The target was methionine--tRNA ligase from the Patescibacteria group.

Target sequence: MEYITFEEFKKMDIRVGTICEVEAVPDTDKLLRCQIDFGEIDENGEKKLRQIISGIKETYPDPSVLINKQVLYIVNLEPRKIKGYDSNGMLMAVDGVDGKPVFLVPENPVSSGVRIH

Starting nanobody, numbered sequentially along the chain: QLQLVETGGGLVKPGGSLRLSCVVSGFPVRYHAMAWVRQAPGKELEWVSTIDDRYEEIYYEDSVRGRFTISTDNAKNTLYLQMSSLKPEDTAVYYCARGNIFKPKNIGLFDPWGQGTQVTVSS

In silico complex, binder last:
């Protein structure tokens, strides 16, 4: 096991996001395109959602059940495009006993965008 | 314990085919980028292919595109490389590794690695 410093740990920006919009990515079996509220505001003072692509469609055939769920996201990974869509973070999960992802979530509702410490 | 074990190498004539397998223990392949890397005698490691089944993304090195097919079998937790139209320059030890979807061609970021399987393409 290799230890990390507290400074290294603090480099990870992991926040609670609220799932606001979800839709299937066309011509894919596994991808959902999600719009996530992290409490961010755009230059006009309007709510800013982050687009994040997640490979969870097989676990959620009716993705509407995800609306308003709060889930942990790392938000400071390098941006990338997935199937031509911008993806600006990554949903955090562990492997369940059946091999399906199990989300990391706050125990109780919190403000969108609160950061782990 | 994370473990990757490659099999399926051997001696094959030019134009022939082989299927390499990599059986993975300790993590499910379907939630990770997985890759093949090869090393020809006296040469440096060369990235071959990366798949991330989660994002339906597949990448191939240019010289193998159209001849090699990377895939996974999630039920068997196994990564495959189907090689066709093999050439003498494909002779190498082939390693499987857990890749990095952000840098799918950067072998310096791959961890862990298997021990490799020898593929020899000769008359």
């Amino acid at each position: 096991m290799e230890y990390i410093t507290f400074e290294e740990f603090k480099k990870m920006d992991i926040r609670v996001g609220t799932i606001c919009e979800v839709e299937a990515v066309p011509d894919t079996d596994k991808l959902l395109r999600c719009q996530i509220d992290f409490g961010e505001i755009d230059e006009n003072g309007e709510k800013k959602l982050r687009q994040i692509i997640s490979g969870i469609k097989e676990t959620y055939p009716d993705p509407s059940v995800l609306i308003n769920k709060q889930v942990l996201y790392i938000v400071n990974l390098e941006p990338r495009k997935i199937k031509g869509y911008d993806s600006n973070g990554m949903l955090m999960a562990v492997d369940g006993v059946d091999g399906k992802p199990v989300f990391l979530v706050p125990e109780n509702p919190v403000s969108s965008g609160v950061r782990i410490h | 314990q994370l473990q990757l074990v490659e099999t399926g190498g051997g001696l094959v004539k030019p134009g022939g085919s082989l299927r390499l397998s990599c059986v993975v223990s300790g993590f499910p392949v379907r939630y990770h980028a997985m890759a093949w890397v090869r090393q020809a005698p006296g040469k440096e490691l060369e990235w071959v292919s990366t798949i991330d089944d989660r994002y339906e993304e597949i990448y191939y090195e240019d010289s193998v595109r159209g001849r090699f097919t990377i895939s996974t079998d999630n039920a068997k937790n196994t990564l495959y490389l189907q090689m066709s139209s093999l050439k003498p320059e494909d002779t190498a030890v082939y390693y499987c590794a857990r890749g990095n979807i952000f840098k799918p061609k950067n072998i310096g970021l791959f961890d862990p690695w298997g021990q490799g399987t020898q593929v020899t393409v000769s008359s």

Every structure and binding outcome described here was computed rather than measured.

The first trial compared the Y55D/E56K variant, mutated in CDR2, with the starting nanobody as the template, and the variant was predicted to bind far more weakly. In the template, Tyr55 rested against target Leu31 and Ile82. Binder Glu56 lay against target Thr28 and Lys30, hydrogen-bonded to the backbone of Asp29 and Lys30, and made a backbone hydrogen bond to Lys83. The variant could not be placed reliably on the target. Although Glu56 sat near the like charge of target Asp29, any benefit of reversing its charge was probably outweighed by lost hydrogen bonds or lost aromatic packing.

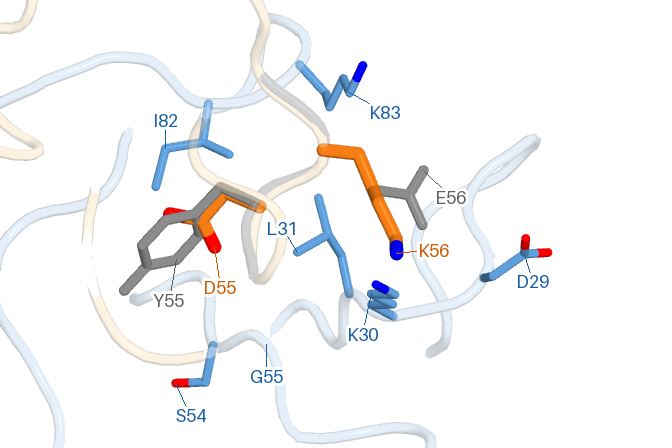
Y55D and E56K overlaid on the template's pose near target Asp29, Lys30, Leu31 and Ile82, with old side chains gray, new ones orange and target residues blue. These views use one predicted model apiece and draw its polar contacts as dashes; a bond that most other predictions lack is treated as absent in the text.

The second trial combined E57W in CDR2 with K103R in CDR3 and was computed to be strongly destabilizing for binding. Binder Glu57 and Lys103 had formed salt bridges with target Arg80 and Glu78, respectively. Tryptophan removed a charge and added bulk, while arginine kept a charge but changed its geometry. With no dependable model of the complex, neither could be singled out.

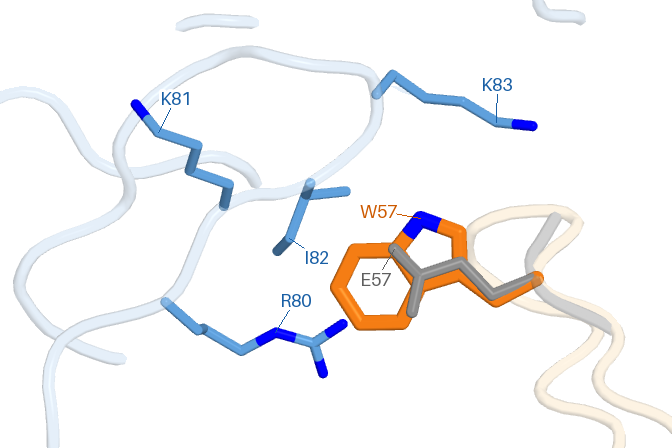
E57W overlaid on the template's pose beside target Arg80 to Lys83.

In the R54S/Y55W variant, the predicted interaction with the target was greatly weakened. Binder Arg54 had only grazed target Lys30, Leu31 and Gly55, whereas Tyr55 had packed against Leu31 and Ile82. The larger indole may have fitted that hydrophobic patch poorly, but the variant's placement was uncertain and an effect of Ser54 could not be excluded.

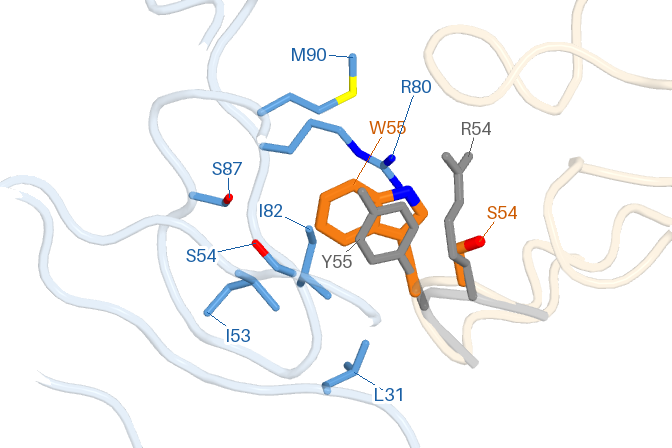
R54S and Y55W near target Leu31, Arg80, Ile82 and Met90.

Against the template, the Y31F/E56D variant was expected to bind much more weakly. Tyr31 in CDR1 had contacted target Gly99, Lys100 and Pro101 and hydrogen-bonded to the Gly99 backbone. Phenylalanine lacks the tyrosine hydroxyl, and aspartate is one methylene shorter than glutamate, so both mutations may have cost hydrogen bonds. No clear binding mode emerged.

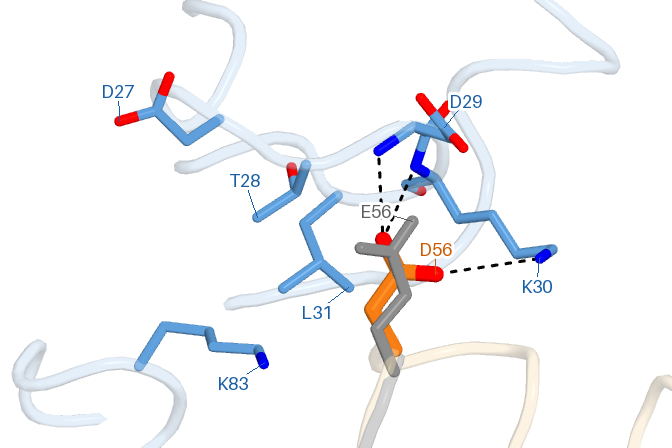
E56D beside the target loop from Asp27 to Leu31, and Lys83.

The single mutation P28Y in CDR1 was predicted to destabilize binding. Binder Pro28 had sat against target Asp95, and the tyrosine variant found no well-defined position. A compact, rigid residue may have suited this contact, or the shape of the loop, better than a large aromatic one.

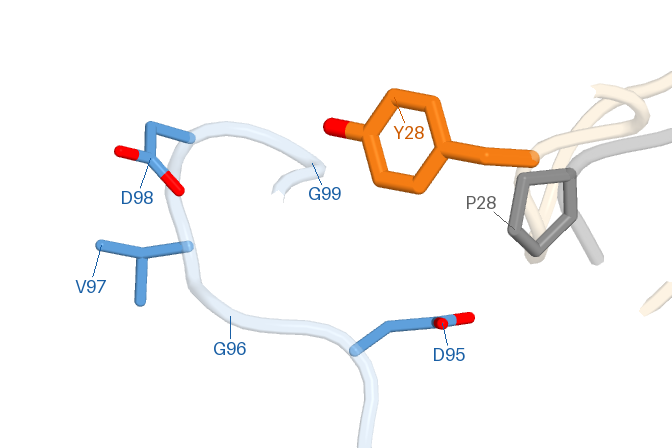
P28Y beside target Asp95 to Gly99.

With P28V and the CDR2 mutation D53N, the modelled interaction was much weaker. Valine removed the proline ring that had touched target Asp95, and asparagine removed the charge that had paired with target Lys30. The new contacts were unresolved, and the loss could not be divided between the mutations.

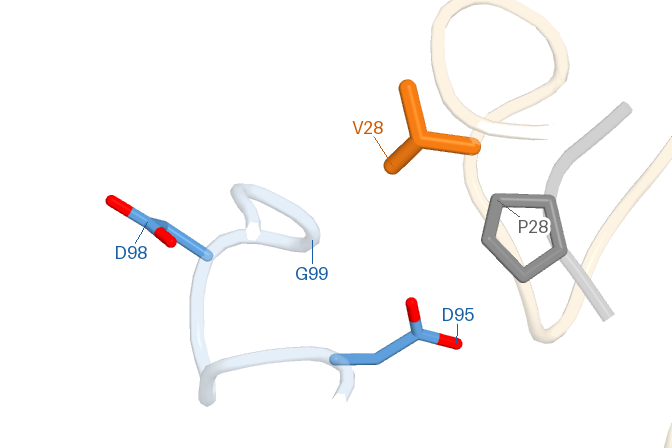
P28V near target Asp95, Asp98 and Gly99.

The Y31R variant and the template were predicted to bind about equally well. Binder Arg31 gave up the tyrosine's contacts with target Gly99, Lys100 and Pro101, and instead lay against Asp95 in a salt bridge. The new charge pair apparently offset what was lost, and the template stayed unchanged.

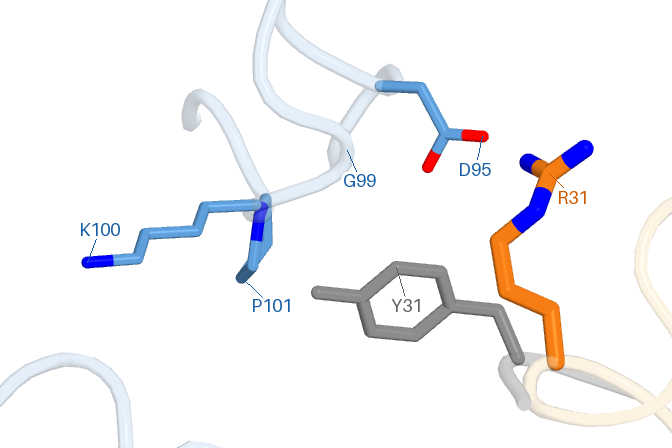
Y31R with target Asp95, Gly99, Lys100 and Pro101.

The pairing of P28R with D53Y was computed to be destabilizing for binding. Arginine offered a positive charge where proline had met target Asp95, while tyrosine could not keep the salt bridge to target Lys30. No trustworthy complex was obtained, so there was no evidence that a new charge pair had formed.

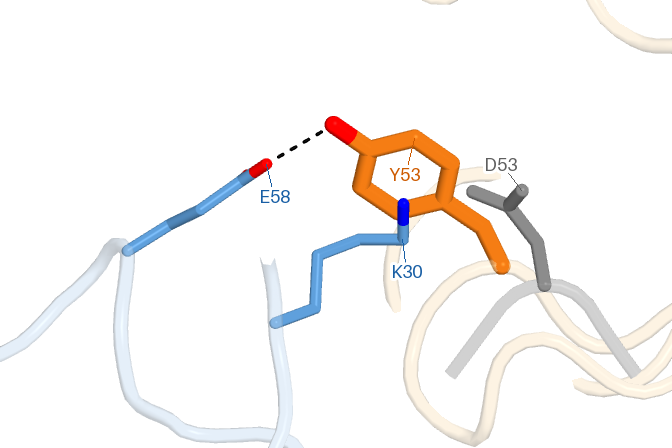
D53Y near target Lys30 and Glu58.

In the Y31L/E57K variant, the interaction was predicted to be severely weakened. Leucine lacked the ring and hydroxyl that binder Tyr31 had presented to target Gly99 through Pro101. Lysine put a positive charge where Glu57 had paired with target Arg80. Repulsion there was plausible, although the variant's position was too uncertain to show it.

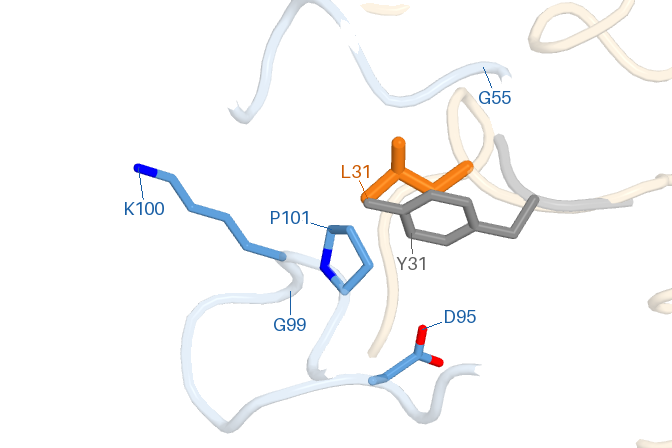
Y31L near target Asp95 and Gly99 to Pro101.

Relative to the template, the E56W/K103Y variant was expected to bind far less tightly. It lost both the carboxylate that had engaged the backbone of target Asp29 and Lys30 and the amine that had paired with target Glu78. Removing polar anchors from two binder loops may explain why it had no convincing placement.

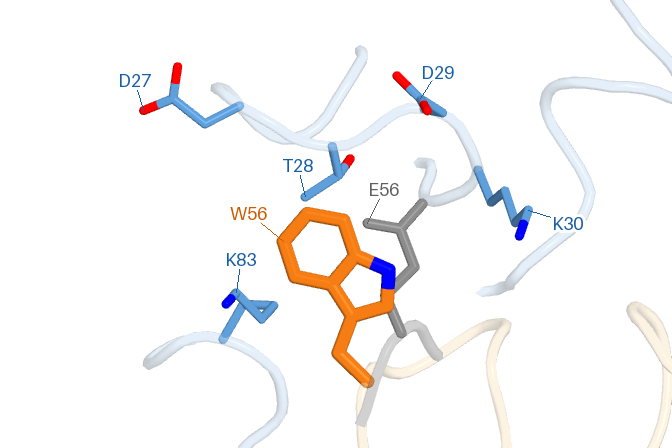
E56W beside target Asp27 to Lys30, and Lys83.

Tested alone, E56D was predicted to destabilize binding. The charge was unchanged, yet no reliable complex formed in the model, suggesting that glutamate's length was needed to reach the backbone of target Asp29 and Lys30. The loss was smaller than with Y31F/E56D, so Y31F had probably added a cost in that pair.

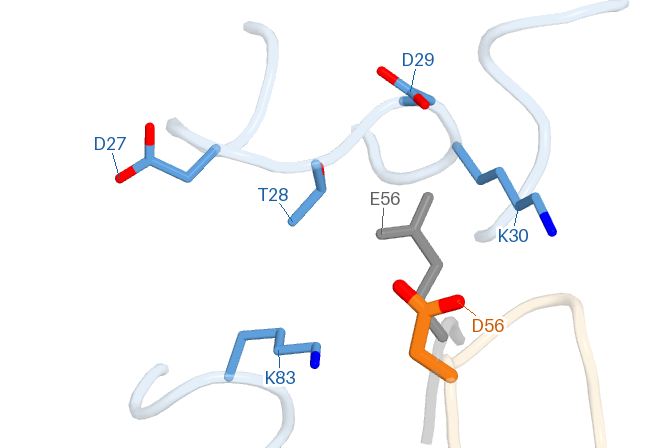
E56D with target Thr28, Asp29, Lys30 and Lys83.

With D53S and the CDR3 mutation F102Y, the modelled interaction was preserved. Binder Ser53 made a backbone hydrogen bond to target Lys30 in place of the salt bridge, and Tyr102 covered target Leu77, Glu78 and Arg80 as phenylalanine had. The charge on binder Asp53 thus appeared dispensable, at least in this combination. The variant was not adopted.

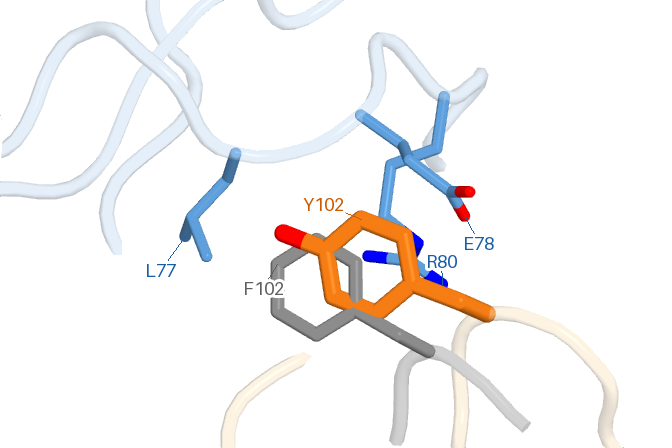
F102Y with target Leu77, Glu78 and Arg80.

The E56F variant was predicted to bind far more weakly than the template. Its position on the target was undefined. A phenyl ring cannot replace a carboxylate's hydrogen bonds to the backbone of target Asp29 and Lys30, and these seemed to matter more than relief from the nearby negative charge.

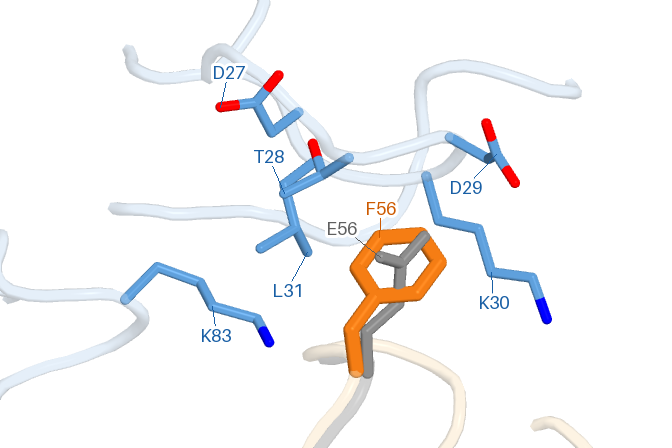
E56F overlaid on the template's pose near target Asp27 to Leu31, and Lys83.

The CDR3 pair G99A and F102Y was computed to be stabilizing for binding, and the variant became the template. Neither glycine nor alanine at binder position 99 touched the target consistently. Tyr102 stayed against target Glu78 and Arg80 but no longer against Leu77. Elsewhere, binder Asp52 took over the salt bridge to target Arg80 from Glu57, which now hydrogen-bonded to the backbone of target Lys83, and Tyr31 lost its hydrogen bond to target Gly99. Alanine may have helped by restricting the loop's flexibility, but neither mutation was tested alone.

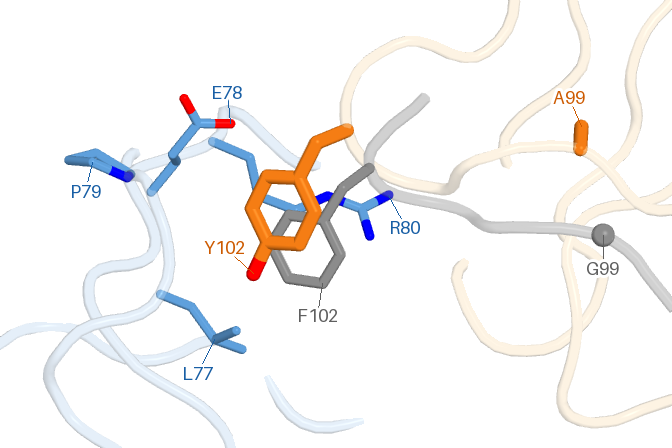
G99A and F102Y with target Leu77 to Arg80.

In the Y31R/R54Q variant, the predicted interaction was strengthened, and both mutations were carried forward. In the updated template, Tyr31 had touched and hydrogen-bonded to target Asp95. Arg31 formed a salt bridge there and also hydrogen-bonded to the backbone of target Gly99. Binder Gln54, like the arginine before it, only brushed target Lys30, Leu31 and Gly55. The Arg31 contacts offered a plausible explanation, but Y31R alone had been neutral earlier, so R54Q or the altered template may also have mattered.

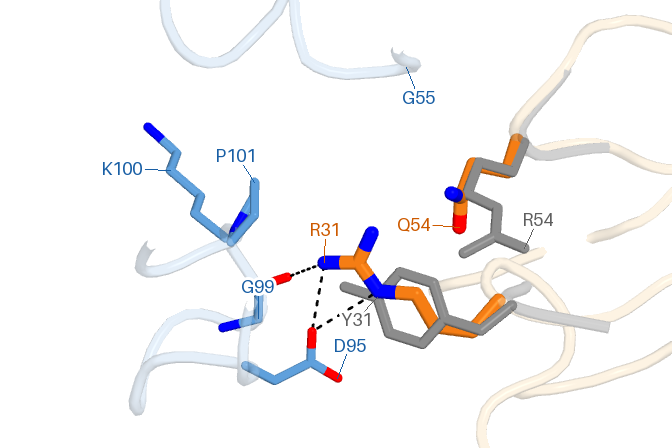
Y31R and R54Q with target Gly55, Asp95 and Gly99 to Pro101.

Compared with this template, the CDR3 variant I101P was expected to bind more tightly, and it became the new template. Binder Ile101 had leaned on target Arg80, whereas the proline made a backbone hydrogen bond to it. Nearby, binder Lys103 regained a salt bridge with target Glu78, while Tyr102 lost a hydrogen bond to that residue's backbone. Proline has no amide hydrogen to donate, so its ring probably helped by holding the loop with its carbonyl toward Arg80.

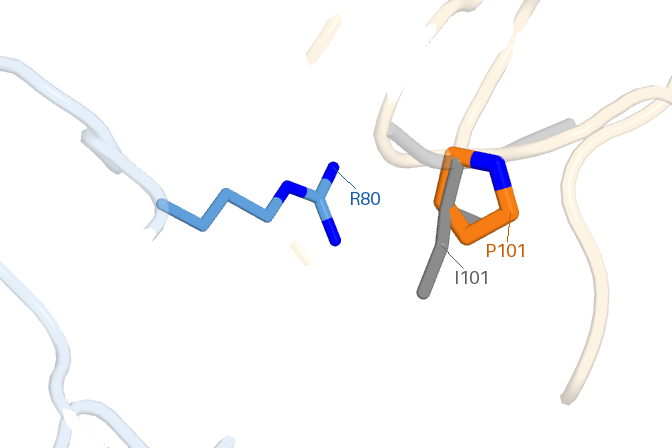
I101P beside target Arg80.

The combination of E56R and E57D was predicted to be strongly destabilizing for binding. Arginine could not accept the hydrogen bonds that Glu56 had received from the backbone of target Asp29 and Lys30, and aspartate shortened the side chain that had reached target Lys83. The complex could not be modelled with confidence, as with every other replacement of Glu56.

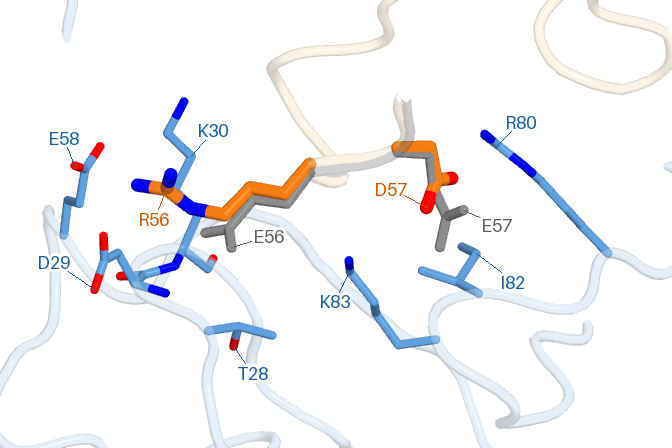
E56R and E57D overlaid on the template's pose near target Asp29, Lys30, Arg80 and Lys83.

In the E57D/Y102T variant, the computed interaction was weakened, and the template was kept. Binder Asp57 traded the contacts with target Lys83 for a salt bridge with Arg80. Thr102 hydrogen-bonded to target Glu78 but lost the ring's packing across Leu77, Glu78 and Arg80. The new polar contacts apparently did not repay those losses.

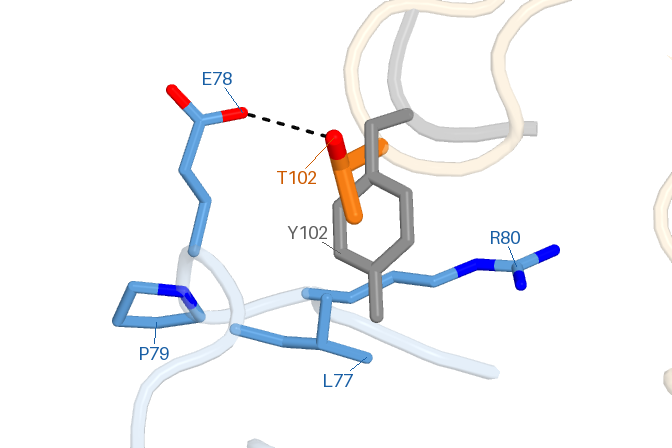
Y102T with target Leu77 to Arg80.

The best design carried Y31R, R54Q, G99A, I101P and F102Y. It was predicted to bind far better than the starting nanobody, with moderate confidence in the modelled interface.

Final sequence: QLQLVETGGGLVKPGGSLRLSCVVSGFPVRRHAMAWVRQAPGKELEWVSTIDDQYEEIYYEDSVRGRFTISTDNAKNTLYLQMSSLKPEDTAVYYCARANPYKPKNIGLFDPWGQGTQVTVSS

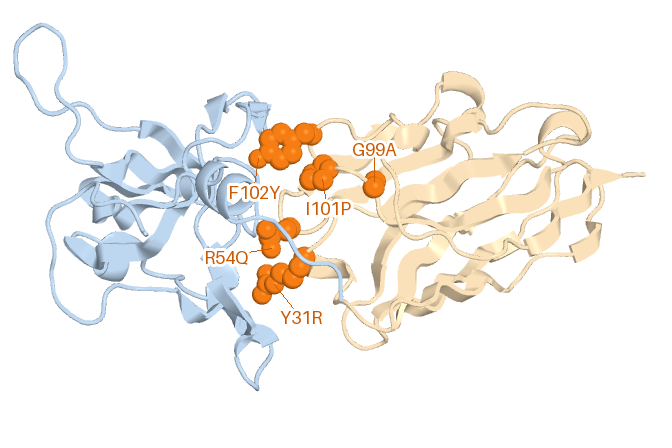
The final complex, with the target pale blue, the binder pale orange and side chains that differ from the start as orange spheres.

Overall, the predictions favored a binder that met this target's charged side chains and exposed backbone with well-placed polar groups. The clearest preference was for glutamate at binder position 56, bonded to the backbone of target Asp29 and Lys30. Around it, binder Asp52, Asp53 and Glu57 engaged target Arg80, Lys30 and Lys83, respectively, and Tyr55 covered Leu31, Arg80 and Ile82. In CDR1, Arg30 and Arg31 complemented target Asp95 and the Gly99 backbone, although tyrosine at 31 had served equally well in the starting design. In CDR3, the models favored proline at 101, an aromatic ring at 102 against target Leu77, Glu78 and Arg80, and lysine at 103 opposite Glu78, with Ala99 possibly steadying the loop.

The predictions argued against shortening binder Glu56, making it aromatic or positive, and placing tyrosine at position 28. Replacing Tyr55 or Lys103, putting a bulky or positive residue at 57, and removing the ring at 102 were also disfavored, though that evidence came only from paired mutations.